Antibody variants against phosphocarrier protein NPr

The surface our antibody covers on phosphocarrier protein NPr is built mostly from helices, with a few adjoining loops, and it mixes lysines, arginines and aspartates with patches of nonpolar side chains. Every structure and binding outcome here is a computational prediction, and none comes from an assay.

Here is the target: MTPEALDSPDETGPRRSATIANRRGLHARAAAKFVKLAATFDAQVIVGHRGTEVSGLSIMGLMMLAAAPGCCIDLRASGNQAEAVLDALCDLIDRKFDED

And here is the starting antibody Fv: VH: QVQLVQSGAEVKKPGSSVKVSCKASGGNVDDDFLSWVRQAPGQGLEYLGEVLFLDGKPNYNKKFKGRVTITADKSTSTAYMELSSLRSEDTAVYYCARLYYSISRGQFDGFYWGQGTMVTVSS VL: DVVMTQSPLSLPVTLGQPASISCRSSQSLVGSEKYALYNWFQQRPGQSPRRLIYKTSNRDSGVPDRFSGSGSGTDFTLKISRVEAEDVGVYYCMQETLYSATFGQGTKLEIK

Folding the sequences together gives this model.
Amino acid sequence: MTPEALDSPDETGPRRSATIANRRGLHARAAAKFVKLAATFDAQVIVGHRGTEVSGLSIMGLMMLAAAPGCCIDLRASGNQAEAVLDALCDLIDRKFDED
Amino acid sequence: QVQLVQSGAEVKKPGSSVKVSCKASGGNVDDDFLSWVRQAPGQGLEYLGEVLFLDGKPNYNKKFKGRVTITADKSTSTAYMELSSLRSEDTAVYYCARLYYSISRGQFDGFYWGQGTMVTVSS
Amino acid sequence: DVVMTQSPLSLPVTLGQPASISCRSSQSLVGSEKYALYNWFQQRPGQSPRRLIYKTSNRDSGVPDRFSGSGSGTDFTLKISRVEAEDVGVYYCMQETLYSATFGQGTKLEIK
Repeated sequence: MTPEALDSPDETGPRRSATIANRRGLHARAAAKFVKLAATFDAQVIVGHRGTEVSGLSIMGLMMLAAAPGCCIDLRASGNQAEAVLDALCDLIDRKFDED
Repeated sequence: QVQLVQSGAEVKKPGSSVKVSCKASGGNVDDDFLSWVRQAPGQGLEYLGEVLFLDGKPNYNKKFKGRVTITADKSTSTAYMELSSLRSEDTAVYYCARLYYSISRGQFDGFYWGQGTMVTVSS
Repeated sequence: DVVMTQSPLSLPVTLGQPASISCRSSQSLVGSEKYALYNWFQQRPGQSPRRLIYKTSNRDSGVPDRFSGSGSGTDFTLKISRVEAEDVGVYYCMQETLYSATFGQGTKLEIK
């Protein structure tokens, strides 16, 4: 069986709220950094903004959230490293995606 | 299914420039990074940088900053690496490598290489 | 800057015997480098490299189960349980981070 048969992230996993602080917001390069980091963990990630949810492993999905500086986004995860991935992603966001 | 095809071998004089192309096929390239790695004769692998097809913006190894330009054209699924001010020590096989994003697995899980392009810099 | 140090650099092996290659990162664990991944590549003579192992211990598609990877922190190992003639080539470890990749210097595996 493949790992992709595991539970949906929206059922049981931890959640975090994070504020976008980099000058360009969740644009293509920031979304790519987010996805690249998230993909290093054994976990699924869902990102929410303004009632829309997208996979935290989709660059295009993240960009379409249009999260500008000052916006809050919601993160939730499931899987073996659900807490670890959220810690890492919040750290990346707090570092302003290593830009600015 | 995933395939990277590079442009042909080049012979260049010191001080000139070379531009190597890498055409990707198989799947959508928008979420992919395309990396460049070189290998001098009898030597190991050296990372040059990468580009994201989606926005065409590169990251460079700082050792090559100022001499290397990496670009992408997502409409043709082709990435380019240009190295300027060539020296004899730039003689190497230049590889492109595609970090394939698997939406179904939710991760970057492919690392596919082109066939290599020999660039020879000689007087 | 990260340095990846492989040992040994030359590895003559008798057919059917095991082989082991070590890799050590000089890594400073700050920022995004806390999340470095470790990969192994094989380069057969005259060919492009191919990935064998990703994320320390996961075999890539099509890689025989005689190849295994392990490690933690800055130290990791590639093992071949029974060397075959097709295993001749140079083996590279690689650390990848969010922004960069660094290869070890390579280990040349030969049949003696």

Binder residues carry H: for the heavy chain or L: for the light chain, numbered sequentially along each, while target residues have no prefix. Each design adds one mutation to the best design so far, which we call the reference, and is compared with it.

1. We begin in CDR-H3, with glutamine in place of H:Leu99, which has no lasting contact with the target. The predicted outcome for binding is essentially no change, and the starting design stays the reference. The glutamine only grazes Lys36, so its amide presumably has little to work with.

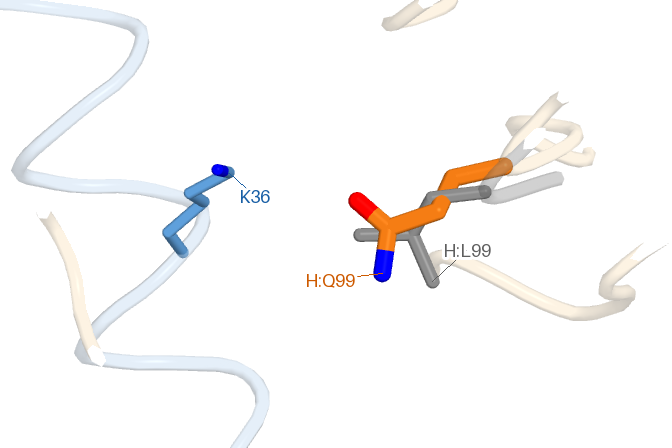
Glutamine in place of H:Leu99 near Lys36, with the old side chain in gray, the new one in orange and the target in blue. These views use one predicted model apiece and draw its polar contacts as dashes; the discussion ignores those that don't recur across predictions.

2. In the same loop we put threonine in place of H:Ser104, another residue without a regular partner on the target. Per the model, this lowers affinity. The variant cannot be placed reliably on NPr, so contacts do not tell us why an extra methyl group matters.

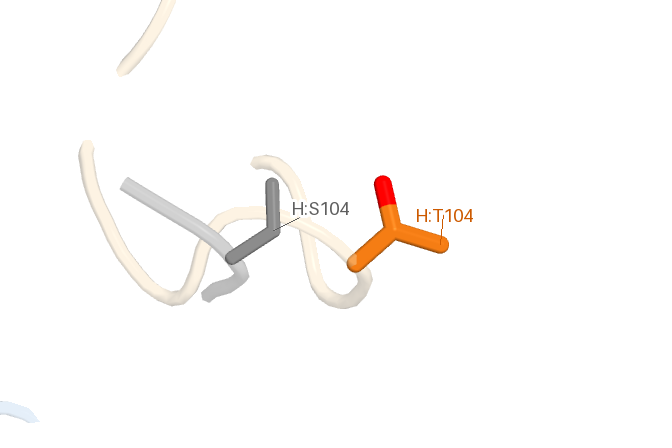
Threonine in place of H:Ser104, with no target residue near enough to draw.

3. Over in CDR-L1, take methionine in place of L:Gly31, which just brushes Arg95. This variant probably binds less strongly than the reference, though the prediction leaves some doubt. Its position on the target is uncertain too. The loop may need glycine's small size or backbone freedom.

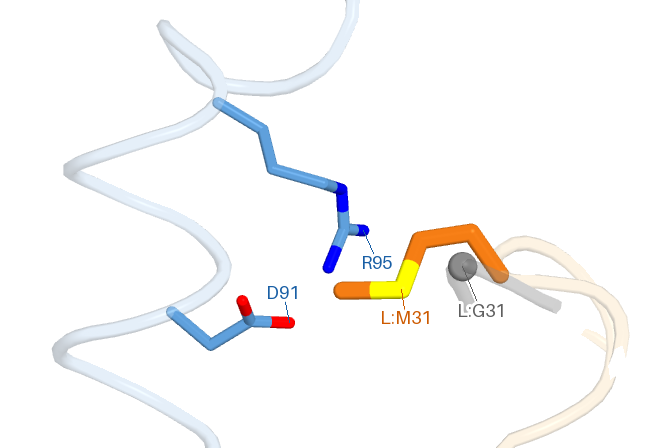
Methionine in place of L:Gly31, with the target's Asp91 and Arg95.

4. In CDR-L3 we try leucine in place of L:Thr97, a residue in faint contact with Lys36. Swap it in and the antibody ends up a weaker predicted binder. No dependable pose emerges, and we can only suppose that the larger side chain disturbs the loop.

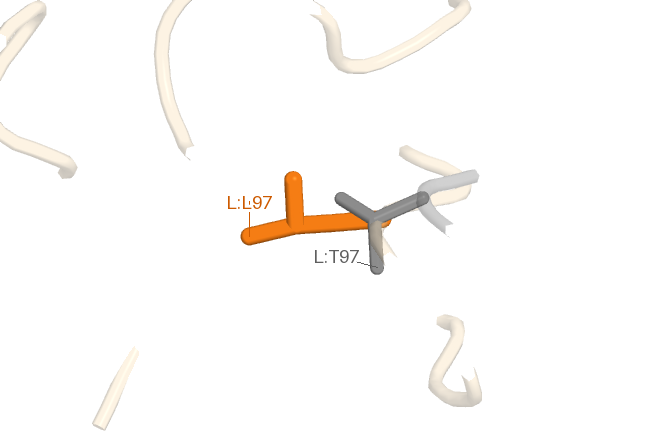
Leucine in place of L:Thr97, with no target residue within drawing range.

5. Now consider aspartate in place of L:Lys55 in CDR-L2. The lysine rests against Thr40 and hydrogen-bonds to the backbone of Ala39. In the presence of aspartate, predicted binding appears diminished. We have no trustworthy pose to inspect, but a short, negative side chain is likely a poor substitute for a long hydrogen-bond donor beside backbone carbonyls.

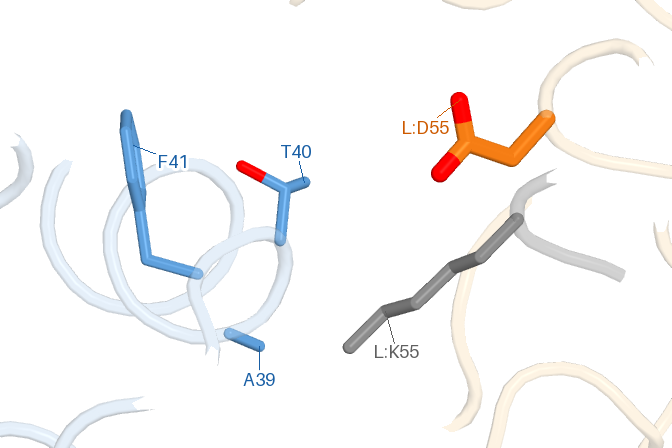
Aspartate in place of L:Lys55, with the target's Ala39, Thr40 and Phe41.

6. Back in CDR-L3, the mutation is glutamine in place of L:Leu98. The leucine lies against Lys33, Lys36 and Leu37, and its backbone hydrogen-bonds to Lys36. The outcome is a large decline in predicted binding, and the model settles on no clear pose. Remember that lysine has a hydrocarbon stem beneath its charge. Those stems and Leu37 plausibly form a greasy patch that suits leucine better than an amide.

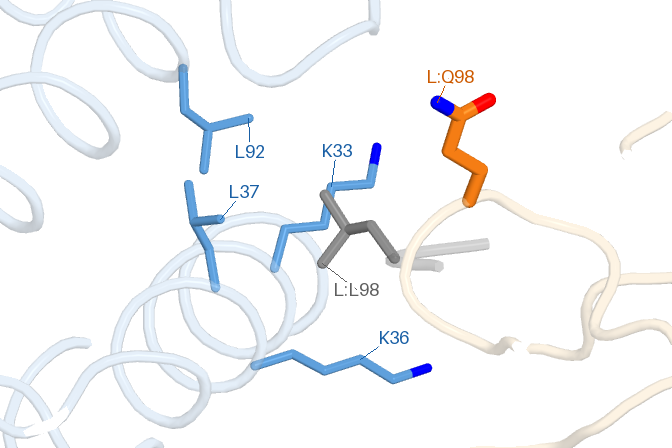
Glutamine in place of L:Leu98, with the target's Lys33, Lys36, Leu37 and Leu92.

7. Turning to CDR-H1, we put phenylalanine in place of H:Asp31, which sits against Ile59. Per the model, this boosts affinity, and the design becomes the reference. The ring reaches both Ile59 and Met60, and the likely benefit is that a nonpolar patch now meets a nonpolar partner instead of a charge. The surroundings adjust as well: H:Asp55 meets Arg29, H:Leu99 meets Lys36, and H:Tyr101 hydrogen-bonds to the backbone of Ile59. Meanwhile H:Leu54 leaves Met60 and Met63, and H:Tyr101 no longer packs against Leu57.

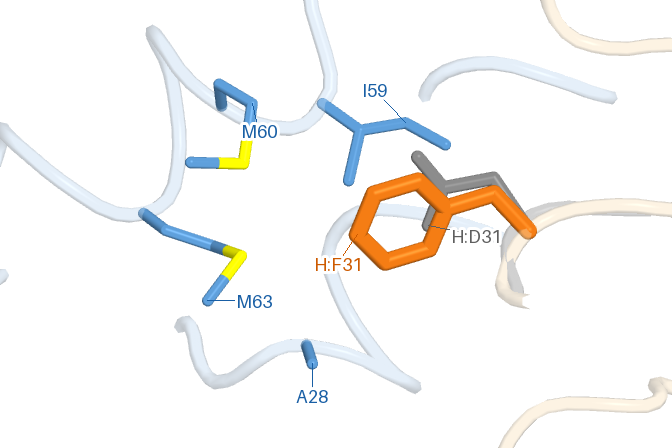
Phenylalanine in place of H:Asp31, with the target's Ala28, Ile59, Met60 and Met63.

8. Next comes tyrosine in place of L:Lys55. In our new reference, the lysine touches Thr40 and Phe41 and hydrogen-bonds to the backbone of Phe41. It seems from the model that this variant binds far less strongly. The tyrosine lies on Ala39 and Thr40 and bonds to the backbone of Ala39, while L:Leu98 loses its backbone hydrogen bond to Lys36. That loss may contribute, and taken with the aspartate result, it looks as though this position prefers a flexible, positive side chain.

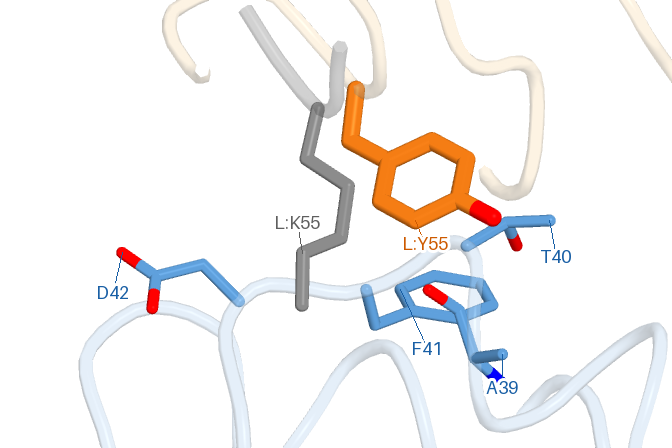
Tyrosine in place of L:Lys55, with the target's Ala39, Thr40, Phe41 and Asp42.

9. In CDR-H3 we try glutamine in place of H:Tyr101, which leans on Ile59 and hydrogen-bonds to its backbone. Make the swap and we end up with a weaker predicted binder. The glutamine merely skims Ala39, and the antibody shifts. H:Asp55 and H:Lys57 come off Arg29, H:Leu99 comes off Lys36, and H:Lys57 nears the similarly charged Arg24, although L:Tyr35 picks up Leu37. The tyrosine apparently helps hold the whole pose.

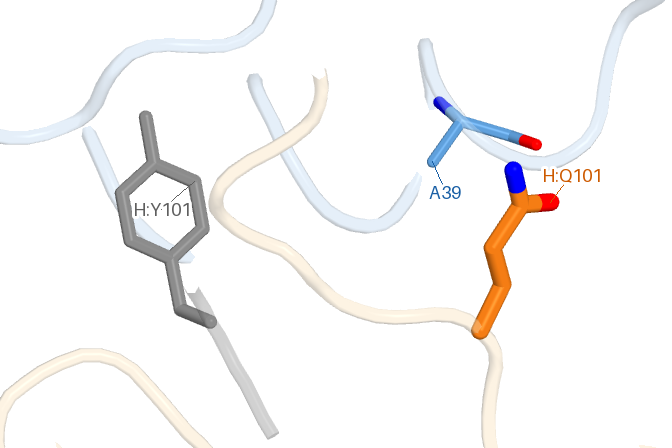
Glutamine in place of H:Tyr101, with the target's Ala39.

10. Moving to CDR-H2, we have threonine in place of H:Leu54, whose partner is now Ala28. With threonine present, predicted binding appears largely unaffected, so the reference stands. The touch on Ala28 becomes marginal and H:Lys57 loses Arg29, which suggests that this part of the interface tolerates some loosening.

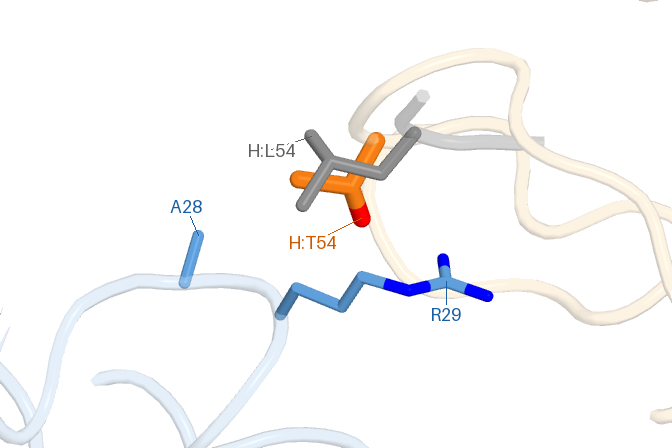
Threonine in place of H:Leu54, with the target's Ala28 and Arg29.

11. This design has tyrosine in place of H:Gly106, a CDR-H3 residue that scarcely reaches Leu57 and Ser58. The computed outcome is no real change in binding, and we keep glycine. The ring does settle against both residues, while H:Tyr101 gains Val35 and L:Tyr35 gains Leu37. But H:Lys57 leaves Arg29 and nears Arg24, H:Leu99 leaves Lys36, and L:Lys55 loses its bond to the Phe41 backbone. Gains and losses may simply cancel.

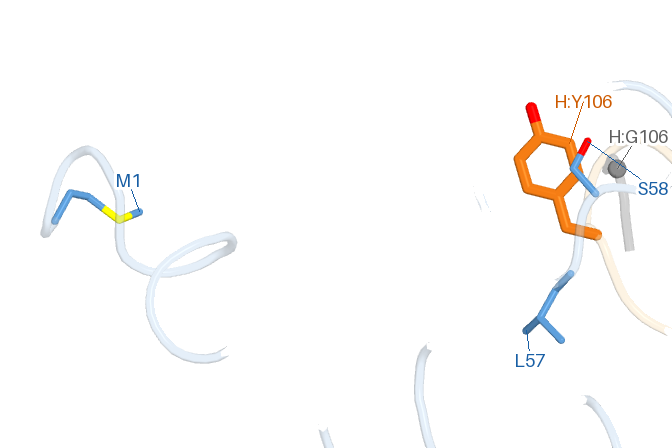
Tyrosine in place of H:Gly106, with the target's Met1, Leu57 and Ser58.

12. Further along that loop, we put arginine in place of H:Phe108, whose ring covers Val35 and Lys36. Per the model, affinity falls. The arginine finds no stable partner and the binder moves. H:Tyr100 meets Lys36 as H:Leu99 leaves it, H:Tyr101 loses its bond to the Ile59 backbone, and H:Lys57 again trades Arg29 for proximity to Arg24. A positive charge is presumably ill suited to a spot between a valine and a lysine.

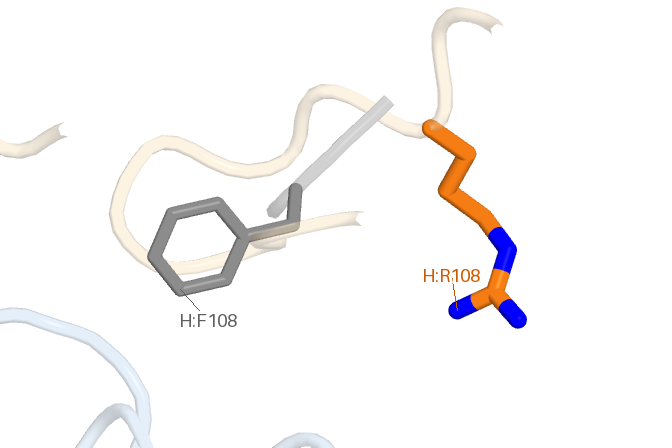
Arginine in place of H:Phe108, with no target residue near enough to draw.

13. We return to the tyrosine that contacts Ile59 and bonds to its backbone, now with isoleucine in place of H:Tyr101. In the prediction, this variant seems to bind less strongly than the reference. Isoleucine makes no lasting contact, and the pose changes. H:Phe108 loses Val35 and Lys36, and H:Leu99 loses Lys36. H:Tyr100 reaches Lys36, L:Tyr35 reaches Leu37, and H:Lys57 approaches Arg24. Since neither a polar nor a nonpolar replacement serves, the site likely needs tyrosine's combination of reach, ring and hydroxyl.

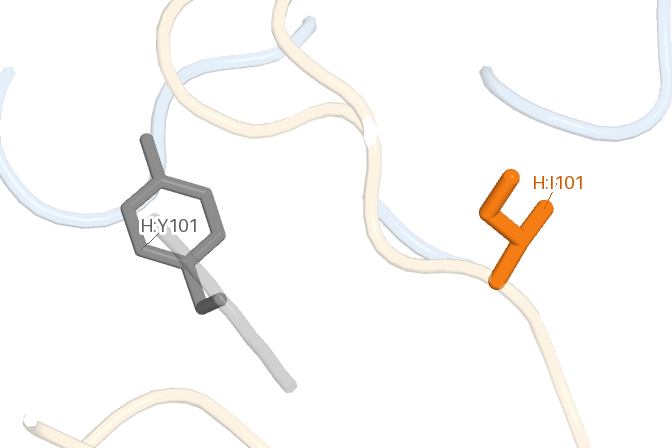
Isoleucine in place of H:Tyr101, with no target residue within drawing range.

14. Now take leucine in place of H:Phe108, the ring over Val35 and Lys36. Swap it in and the antibody is predicted to bind much like the reference, which we retain. Leucine holds on to Val35 and touches Ala39 instead of Lys36, so a sizeable nonpolar group seems sufficient, aromatic or not.

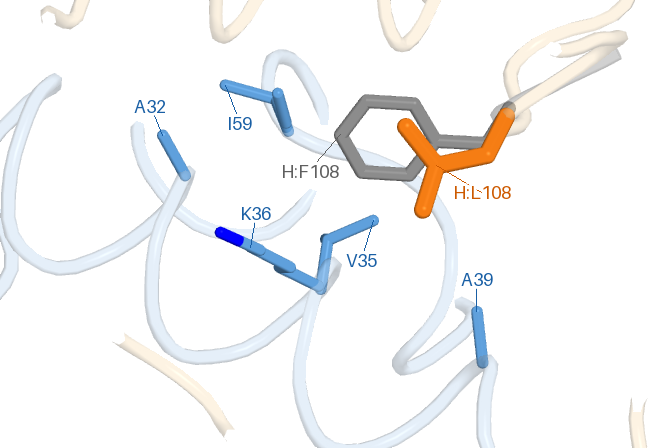
Leucine in place of H:Phe108, with the target's Ala32, Val35, Lys36, Ala39 and Ile59.

15. In CDR-H2 we try valine in place of H:Leu54, which rests on Ala28. In the presence of valine, predicted binding appears enhanced, and this design, still carrying H:Phe31, becomes the reference. Valine touches the same alanine, so the contacts alone do not explain the gain. Threonine has a similar shape yet only matches leucine, so perhaps it helps to be both compact and fully nonpolar.

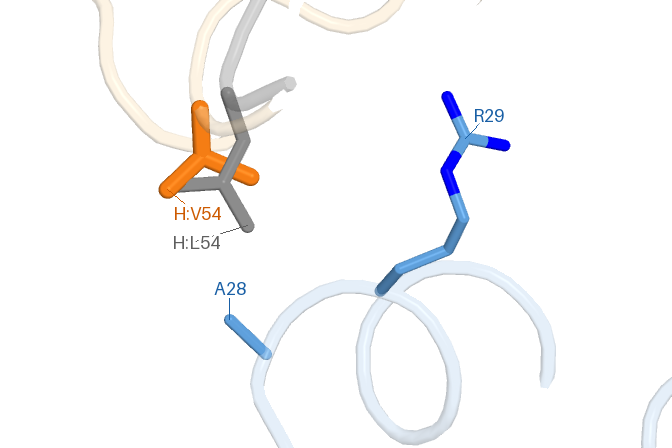
Valine in place of H:Leu54, with the target's Ala28 and Arg29.

16. The next mutation is glutamate in place of L:Leu98, which here lies along Lys33 and Lys36 and keeps its backbone hydrogen bond to Lys36. The outcome for predicted binding is a decline. Glutamate forms a salt bridge with Arg95 but sits near the negative Asp98. L:Tyr99 gains a hydrogen bond to Arg95, while H:Lys57 loses a backbone hydrogen bond to Arg29. As with glutamine, the likely cost is the lost nonpolar packing, and a salt bridge does not appear to repay it.

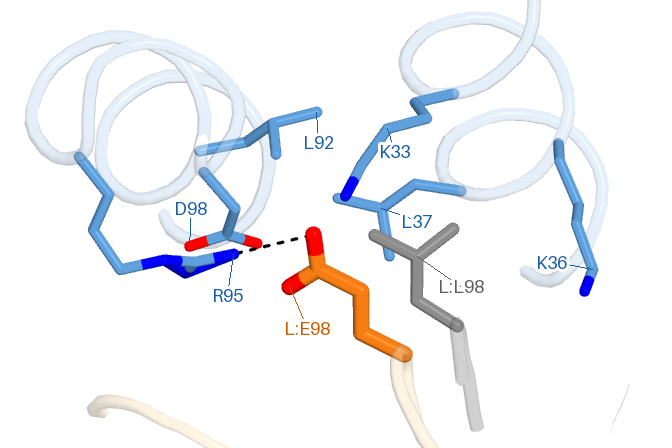
Glutamate in place of L:Leu98, with the target's Lys33, Lys36, Leu37, Leu92, Arg95 and Asp98.

17. Consider threonine in place of H:Phe108, which still covers Val35 and Lys36. Per the model, this lowers affinity sharply. Threonine keeps no consistent contact with the target. Given that leucine is tolerated, threonine is plausibly too short and too polar to fill the space.

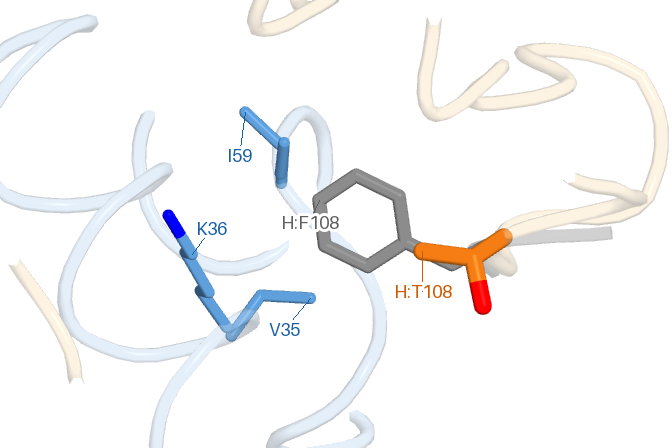
Threonine in place of H:Phe108, with the target's Val35, Lys36 and Ile59.

18. In CDR-L1 we put threonine in place of L:Leu37, which touches the target's Thr40. It seems from the model that this variant binds more strongly than the reference, and we carry it forward. The new side chain also sits on Thr40, so the contacts leave the reason open. A smaller, partly polar residue may simply be a better neighbor for a threonine.

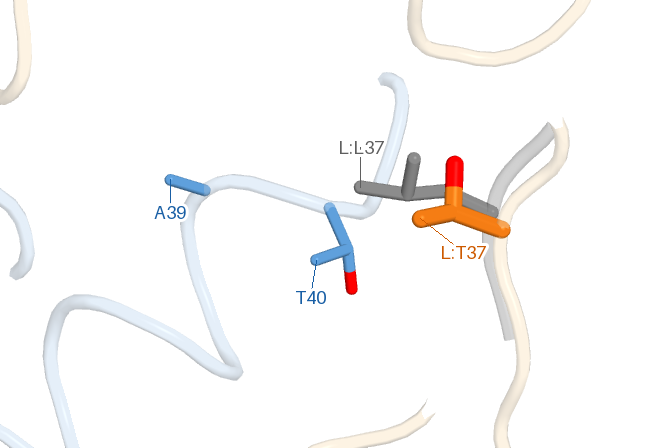
Threonine in place of L:Leu37, with the target's Ala39 and Thr40.

The best design overall combines phenylalanine in place of H:Asp31, valine in place of H:Leu54 and threonine in place of L:Leu37. Its predicted binding is far better than that of the start, and its interface is modelled with confidence.

Here is its sequence: VH: QVQLVQSGAEVKKPGSSVKVSCKASGGNVDFDFLSWVRQAPGQGLEYLGEVLFVDGKPNYNKKFKGRVTITADKSTSTAYMELSSLRSEDTAVYYCARLYYSISRGQFDGFYWGQGTMVTVSS VL: DVVMTQSPLSLPVTLGQPASISCRSSQSLVGSEKYATYNWFQQRPGQSPRRLIYKTSNRDSGVPDRFSGSGSGTDFTLKISRVEAEDVGVYYCMQETLYSATFGQGTKLEIK

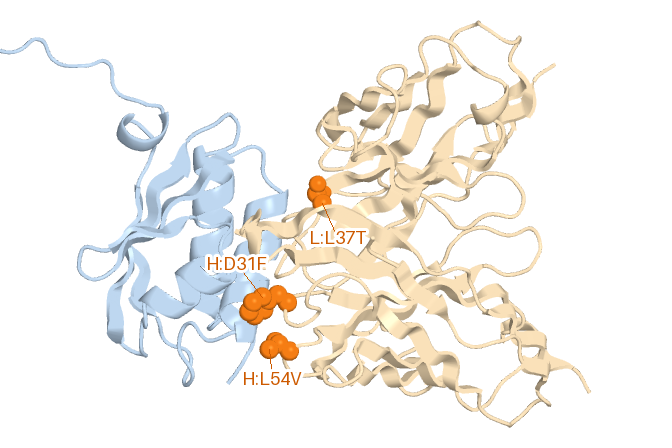
The whole final complex, with the target in pale blue, the binder in pale orange and the side chains that differ from the start as orange spheres.

So what does NPr want from a binder? The predictions favor nonpolar cover for its nonpolar surfaces, including the lysine stems. That means phenylalanine at H:31 over Ile59, Met60 and Met63, phenylalanine or leucine at H:108 against Val35, and leucine at L:98 along Lys33 and Lys36. They also favor hydrogen bonds to the target's backbone, from H:Tyr101 at Leu57 and Ile59 and from L:Lys55 at Ala39 and Phe41. Beside Ala28 and Thr40 they prefer compact residues, valine at H:54 and threonine at L:37. The final model also has salt bridges from H:Glu50 to Lys36 and from H:Asp55 to Arg29, though no design tests them.

The predictions disfavor polar or charged replacements at L:98 and H:108, aspartate or tyrosine at L:55, and glutamine or isoleucine at H:101. They also counsel care in enlarging residues that hardly meet the target, namely H:Ser104, L:Thr97 and probably L:Gly31. A new contact looks most worthwhile when its chemistry matches the surface and the main anchors stay in place.